A surface that mixes opposite charges with nonpolar side chains poses a double problem: a partner must cover the oily groups without leaving buried polar ones unsatisfied. The target here, a bacterial SpoVG family protein, presented such a surface across its strands, loops and helix, and the partner was a helical minibinder of 74 residues. All structures and binding outcomes were model predictions, and experiments might show otherwise.

The target sequence was: MKVSVKANKLEASSNNVQGLCTVTFGDAFAVKNISIVESKKGGNFVSMPSFKTKTVDEEGNPIFKDIAFPITKEFREKLFAKIMESYESGEAVEFEWE

The starting binder sequence was: GEEEIERRVEELIEELKRSGGNTKTLKSALREMSGAELMRMYAYAEIAQAKVDNEEDFELYQFLRSVLRRFLLQ

The two are predicted to dock like this:
Amino acid sequence: MKVSVKANKLEASSNNVQGLCTVTFGDAFAVKNISIVESKKGGNFVSMPSFKTKTVDEEGNPIFKDIAFPITKEFREKLFAKIMESYESGEAVEFEWE
Amino acid sequence: GEEEIERRVEELIEELKRSGGNTKTLKSALREMSGAELMRMYAYAEIAQAKVDNEEDFELYQFLRSVLRRFLLQ
Repeated sequence: MKVSVKANKLEASSNNVQGLCTVTFGDAFAVKNISIVESKKGGNFVSMPSFKTKTVDEEGNPIFKDIAFPITKEFREKLFAKIMESYESGEAVEFEWE
Repeated sequence: GEEEIERRVEELIEELKRSGGNTKTLKSALREMSGAELMRMYAYAEIAQAKVDNEEDFELYQFLRSVLRRFLLQ
């Protein structure tokens, strides 16, 4: 199955989101709004798209639920590496996944 | 190593289950961790969540991942 990855760098200065990525599966299904985020602990973090639930923790901070995410370690490692490759180069990247 | 990260995540899940979702001890533990450790814990928790077979455990992993993500973003 063809997996296509395109990340775009953002010029936003008001938060730590550095890029947005779209992943397309088999030219037929897309996951949008995958974020590349600068962690305050250093390094970039790939965050899958999520929505805010009505649930809060004991301090009132909202709990988020992911809409889509990788479910195998091997695929996660490959996909996230390709996301970062696309982000760094600014170019679309493709790979085959069986 | 990787086994230590996995053990640490499972300990935090059990603490959340035992405390009925109280995050005070969890947040204290996370404040002492490096960004690399937090990222590895998040990666493990994401995969582990896909393997659970009941809604309660699924939501506990989602809860933990939400807190980890907050620490990484702030």

The first step changed the binder's lysine 27 to arginine and leucine 73 to lysine: predicted binding held steady against the starting design. Arg27 kept the salt bridge to the target's Glu59 and exchanged target Asp57 for Glu58 as its second partner. Lys73, like leucine, lay against target Val37 and hydrogen-bonded through its backbone to Asn16. The contacts were largely equivalent, and neither mutation was kept.

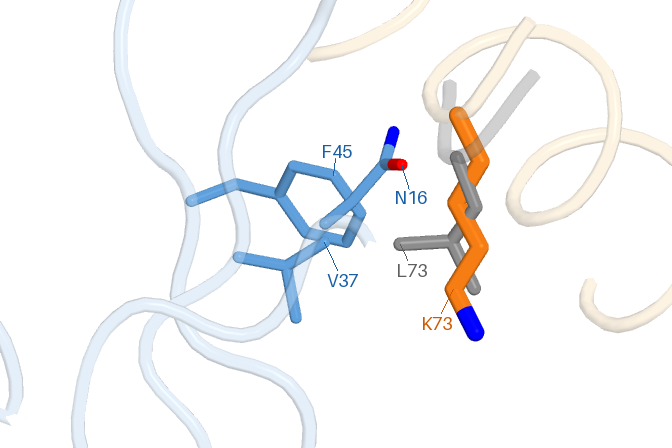
Leucine 73 to lysine is shown near target Asn16, Val37 and Phe45, with the old side chain gray, the new one orange and target residues blue. Only one of the repeated predictions is pictured each time, with dashes for its possible hydrogen bonds; the description keeps to bonds found in a majority of the models.

Mutating serine 66 to histidine gave an improvement in predicted binding. On the binder's fourth helix, serine had touched the target's Ile63 and hydrogen-bonded to the backbone of Phe64. Histidine gave up that bond but stayed against Ile63 while reaching target Asp57, with both packing and a hydrogen bond. A polar ring probably suited this boundary between an acid and a hydrocarbon side chain. His66 was carried forward.

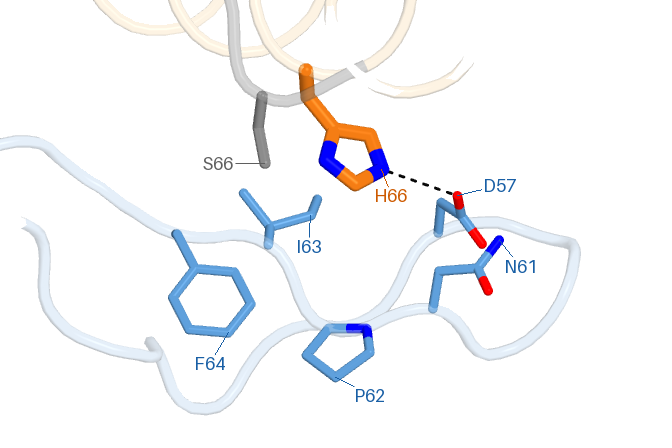
Serine 66 to histidine is shown with target Asp57, Ile63 and Phe64.

The next changes were glutamate 2 to lysine and glutamate 46 to tyrosine, and the computed verdict was weaker binding. Lys2 paired with target Glu77 but faced the like charge of Lys73, formerly a salt-bridge partner. Tyr46, on the third helix, contacted target Met48, Asp66 and Phe69 but lost the salt bridge to Arg76. Either broken pair could have mattered, and both mutations were dropped.

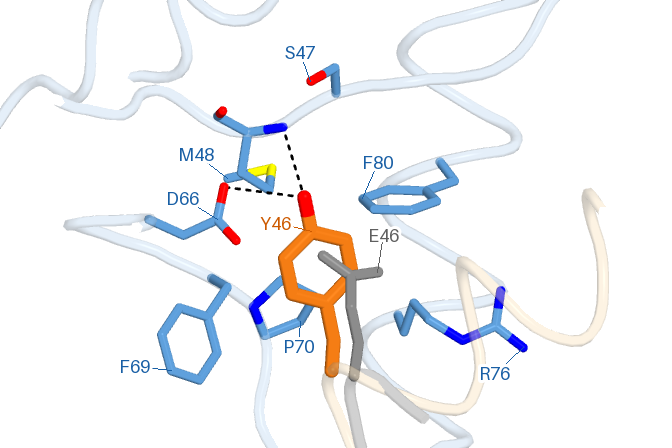
Glutamate 46 to tyrosine is shown with target Met48, Asp66, Phe69 and Arg76.

Glutamate 46 to isoleucine followed: predicted binding deteriorated sharply against the best design so far. Isoleucine removed a repulsion with the target's Asp66 and rested on Phe69, but could not pair with Arg76. A purely nonpolar group between two charged target residues probably left them poorly satisfied, and glutamate stayed.

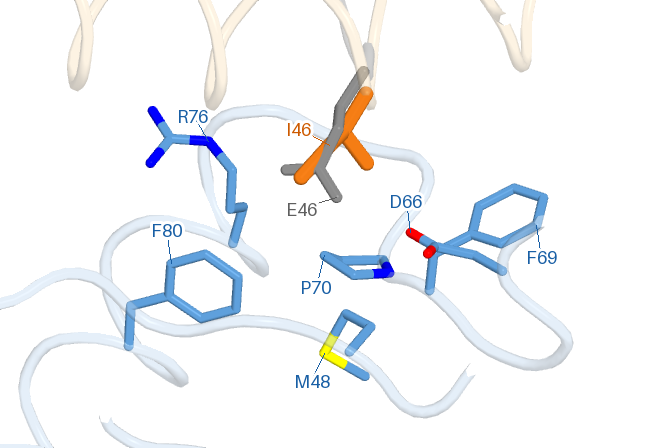
Glutamate 46 to isoleucine is shown with target Asp66, Phe69 and Arg76.

Mutating threonine 23 to lysine brought a decline in modelled binding. Threonine, on the second helix, had hydrogen-bonded to Glu58 in the target's acidic loop. Lysine replaced that bond with salt bridges to the flanking Asp57 and Glu59. Ion pairs made by a long, flexible chain may have been worth less than the short hydroxyl contact, and threonine was retained.

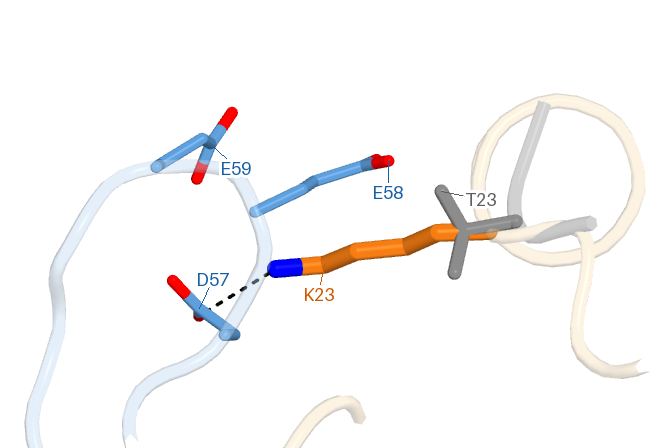
Threonine 23 to lysine is shown with target Asp57, Glu58 and Glu59.

For glutamate 46 to lysine together with glutamate 59 to glutamine, the verdict was a large predicted loss of binding. The glutamates had formed salt bridges with target Arg76 and Lys65, respectively. The mutant could not be placed reliably on the target, so repulsion between binder Lys46 and target Arg76 remained only a plausible cause. The pair was discarded.

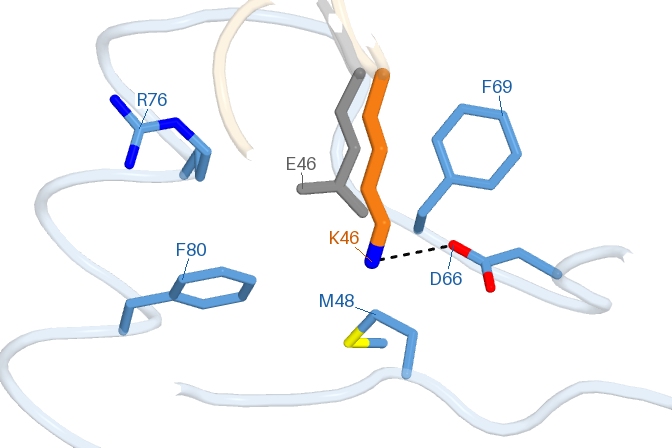
Glutamate 46 to lysine is shown with target Asp66, Phe69 and Arg76.

The next step took glutamate 59 to arginine: predicted binding stayed level with the best design so far. The salt bridge to target Lys65 vanished, and arginine found no lasting partner. That bridge therefore seemed dispensable, which cast suspicion on position 46 in the preceding step. Arg59 was not adopted.

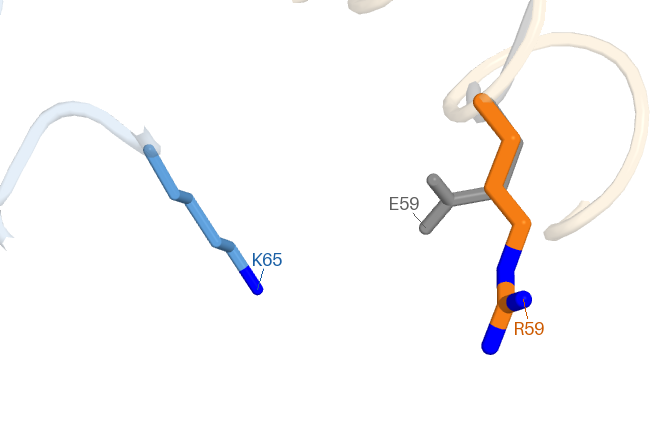
Glutamate 59 to arginine is shown with target Lys65.

Changing arginine 69 to lysine produced a gain in predicted binding. Both residues hydrogen-bonded from the fourth helix to the target's Ser47, but lysine also lay against Phe45. Nearby, the binder's Tyr42, Ala43 and Glu46 gained contacts with target Phe45, Arg76 and Phe69, respectively. The slimmer cation may have let the third helix settle closer. Lys69 was carried forward.

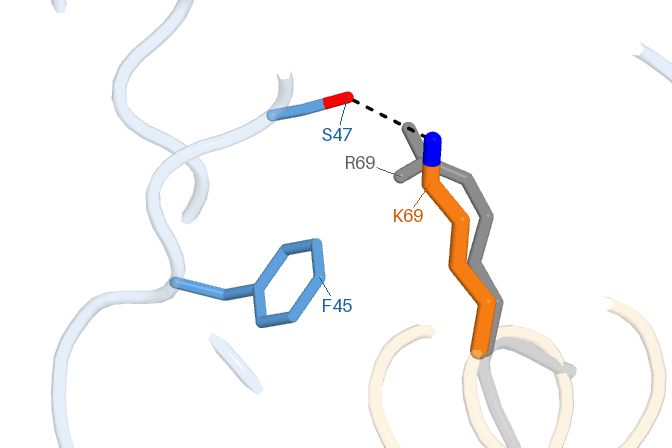
Arginine 69 to lysine is shown with target Phe45 and Ser47.

The change of leucine 38 to tyrosine was computed to be strongly destabilizing for binding. Either side chain reached from the third helix to the target's Lys41, and the only contact lost was a salt bridge elsewhere, between binder Lys27 and target Glu58. The contacts did not explain so large an effect. Leucine stayed.

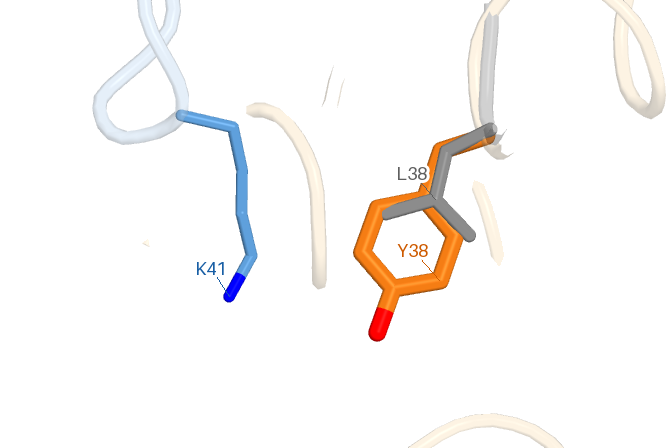
Leucine 38 to tyrosine is shown with target Lys41.

Lysine 27 to arginine was then combined with histidine 66 to methionine: predicted binding fell below that of the best design so far. Arg27 preserved the salt bridges to target Glu58 and Glu59, whereas Met66 kept target Ile63 but lost Asp57. The missing hydrogen bond to that acid was a likely cause, although the paired mutations prevented a firm assignment. Neither was kept.

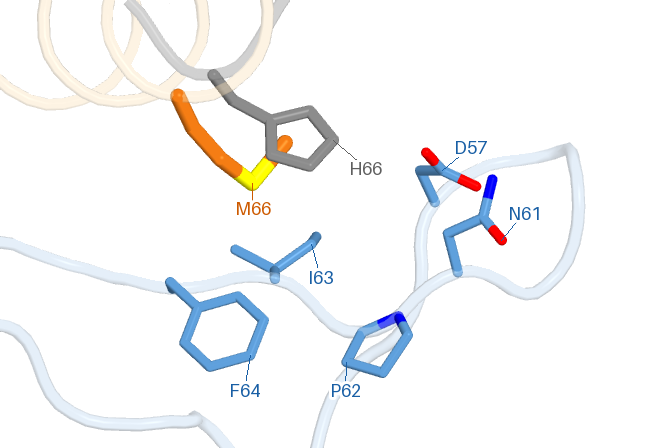
Histidine 66 to methionine is shown with target Asp57, Asn61 and Ile63.

Mutating phenylalanine 71 to leucine yielded better modelled binding. Both residues, near the end of the fourth helix, only grazed the target's Lys41. Elsewhere, binder Thr23 gained a backbone hydrogen bond to target Glu58 and contact with Glu59, while binder Lys27 lost its bridge to Glu58. With no direct contact to explain it, the benefit may have come from altered packing within the binder. Leu71 was carried forward.

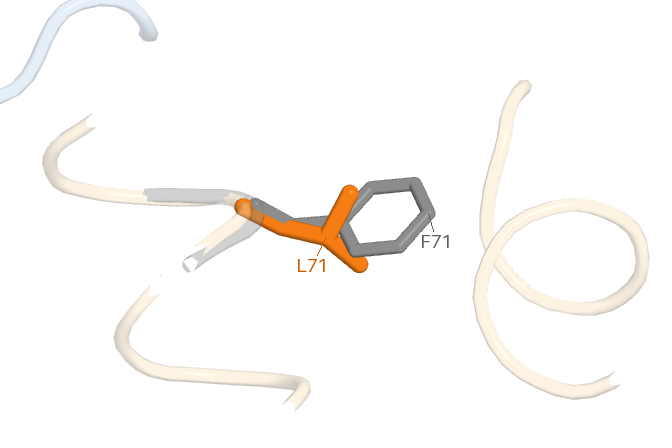
Phenylalanine 71 to leucine is shown with no target residue close enough to draw.

The next mutation was leucine 72 to methionine, and the predicted effect on binding was unfavorable. The backbone hydrogen bonds to target Ser39 and Lys40 survived, as did packing against Phe45. However, the binder's third helix lost contacts with target Asn44, Phe69 and Arg76, suggesting that the longer side chain shifted the fit. Leucine was retained.

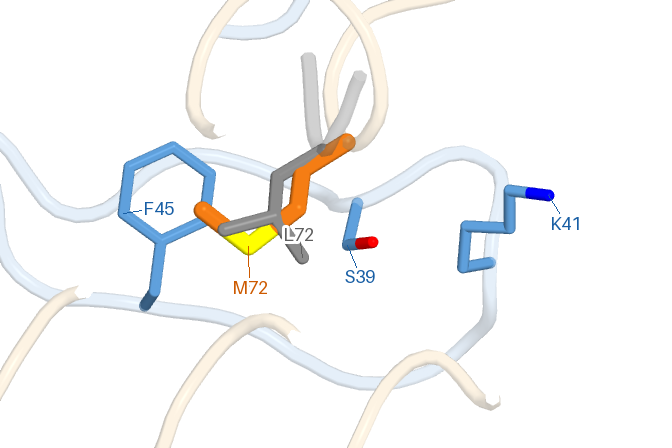
Leucine 72 to methionine is shown with target Ser39, Lys41 and Phe45.

Methionine 39 to isoleucine came next: computed binding deteriorated relative to the best design so far. This third-helix residue still touched the target's Phe45 but moved from Asn44 to Gly43, and residues farther along the helix lost contacts with target Phe69, Ile71 and Arg76. Branching close to the backbone may have unsettled the helix in this particular sequence. Methionine stayed.

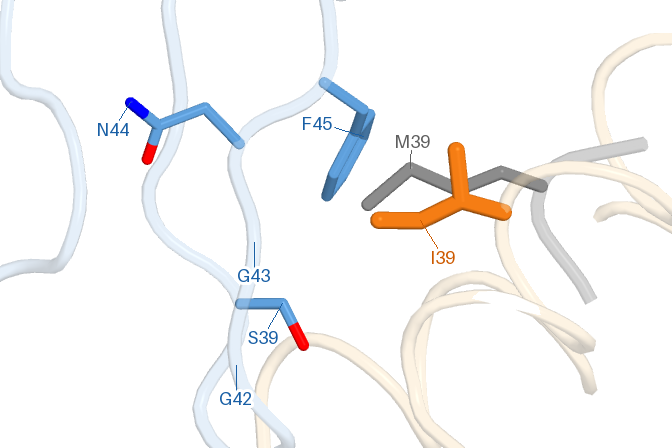
Methionine 39 to isoleucine is shown with target Gly43, Asn44 and Phe45.

Mutating tyrosine 42 to glutamine and glutamate 46 to histidine together gave stronger predicted binding. Gln42 gave up tyrosine's contact with target Phe45 and merely brushed Arg76. His46 hydrogen-bonded to both Asp66 and Arg76 of the target while lying against Phe69, Pro70 and Arg76. A neutral imidazole can donate one hydrogen bond and accept another, which plausibly suited a position between opposite charges. The gain belonged to the pair, and both were carried forward.

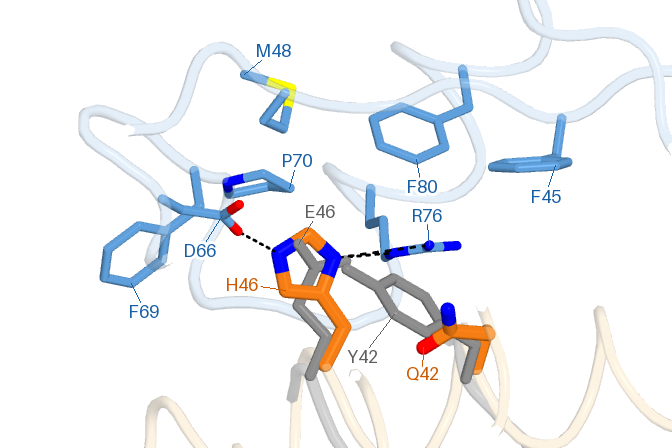
Tyrosine 42 to glutamine and glutamate 46 to histidine are shown with target Phe45, Asp66, Phe69, Pro70 and Arg76.

For histidine 66 to valine, the computed verdict was much weaker binding. Valine held on to the target's Ile63 but lost Asn61 and Asp57, including the hydrogen bond to the acid. Serine, methionine and valine had now all touched Ile63 without engaging Asp57, supporting the inference that histidine's advantage lay in reaching both. His66 remained.

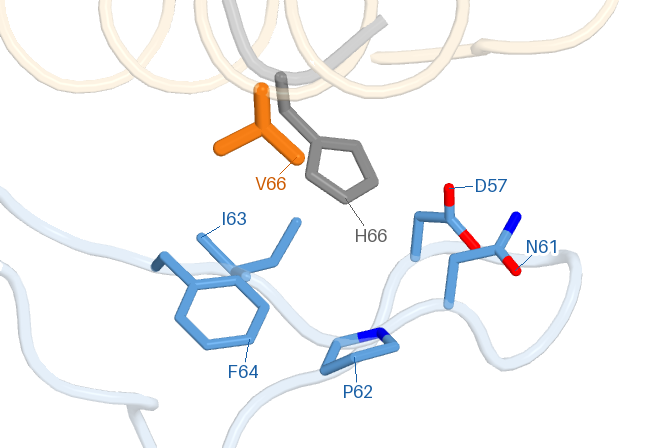
Histidine 66 to valine is shown with target Asp57, Asn61 and Ile63.

Another step paired methionine 39 to isoleucine with glutamine 42 to tyrosine: predicted binding fell far below that of the best design so far. Ile39 again traded target Asn44 for Gly43, and Tyr42 regained target Phe45, but binder His46 lost its hydrogen bond to target Arg76. The bulky ring, one helical turn away, may have disturbed the histidine, though this step alone could not separate the mutations. Both were dropped.

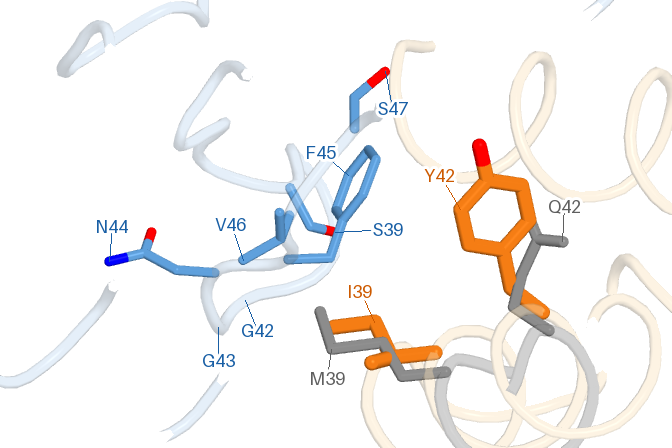
Methionine 39 to isoleucine and glutamine 42 to tyrosine are shown with target Gly43, Asn44 and Phe45.

Changing lysine 51 to glutamine brought no appreciable shift in predicted binding. Lysine, on the third helix, had scarcely reached the target's Ile71, whereas glutamine hydrogen-bonded to its backbone. Binder His46 meanwhile lost contact with target Phe69, possibly offsetting the new bond. The mutation was not kept.

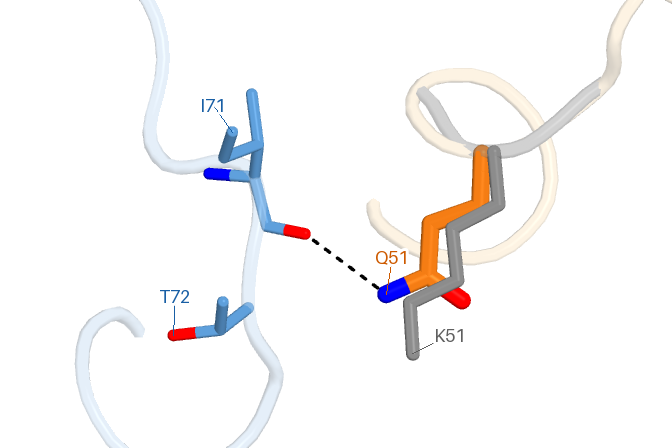
Lysine 51 to glutamine is shown with target Ile71 and Thr72.

Methionine 39 to isoleucine was tried alone again, now in a binder carrying Gln42 and His46, and the modelled verdict was neutral for binding. Isoleucine kept target Phe45 and lost Asn44, and it was not adopted. Its earlier cost thus appeared to depend on its neighbors. The result also implicated Tyr42, alone or in combination with Ile39, in the large predicted loss two steps before.

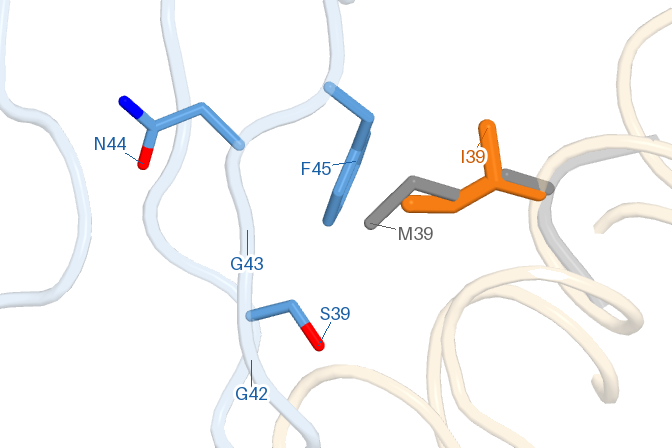
Methionine 39 to isoleucine is shown with target Ser39, Asn44 and Phe45.

Serine 19 to alanine followed: predicted binding held steady against the best design so far. Neither residue, on the first helix, made a persistent contact with the target, so removing the hydroxyl presumably mattered little to the interface. Serine was left in place.

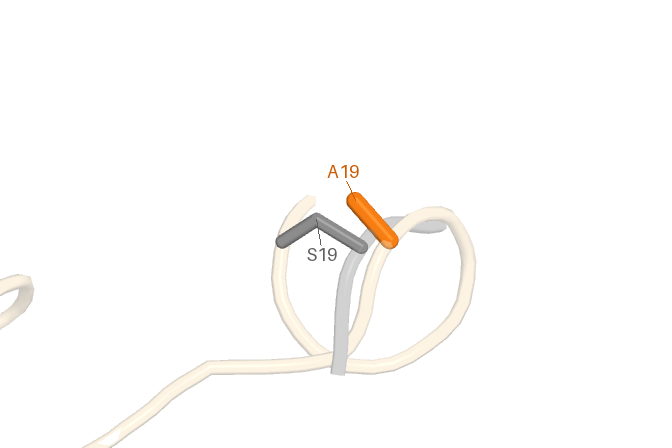
Serine 19 to alanine is shown with no target residue near enough to draw.

The best design overall carried five mutations: tyrosine 42 to glutamine, glutamate 46 to histidine, serine 66 to histidine, arginine 69 to lysine and phenylalanine 71 to leucine. It was predicted to bind far better than the starting design, with a confidently modelled interface.

Its sequence was: GEEEIERRVEELIEELKRSGGNTKTLKSALREMSGAELMRMQAYAHIAQAKVDNEEDFELYQFLRHVLKRLLLQ

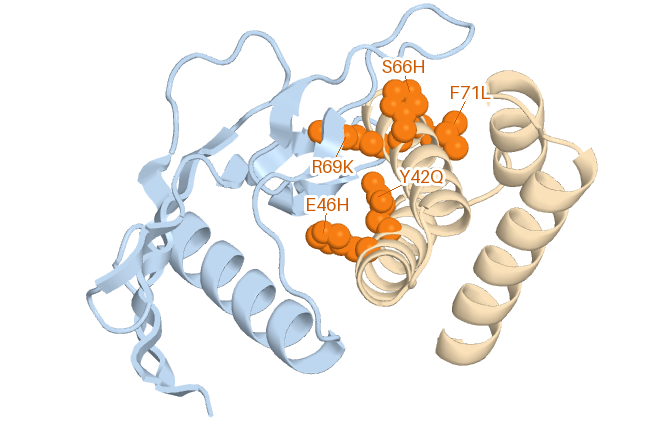
The whole final complex is shown with the target pale blue, the binder pale orange and the side chains that differ from the start as orange spheres.

The predictions favored a binder whose third and fourth helices set polar rings where the target's charged and nonpolar groups met. Histidine at binder position 66 joined target Asp57 and Ile63, and histidine at 46, accompanied by glutamine at 42, spanned target Asp66 and Arg76. Around the target's Phe45, they favored lysine at binder position 69 and leucine at 72, with methionine the safer choice at 39. Leucines at 38 and 71 and threonine at 23, facing the acidic loop, were also preferred. Binder Ile47 covered the target's Ile71 to Lys73 but was never varied, while positions 19, 51 and 59 each tolerated a substitution.

The predictions argued against isoleucine at binder position 46 and valine at 66, which abandoned polar partners, and against tyrosine at 38, lysine at 23 and methionine at 72. Less directly, they disfavored lysine or tyrosine at 46, methionine at 66, and tyrosine at 42 beside His46. On this surface, an added salt bridge or hydrogen bond did not by itself ensure better predicted binding.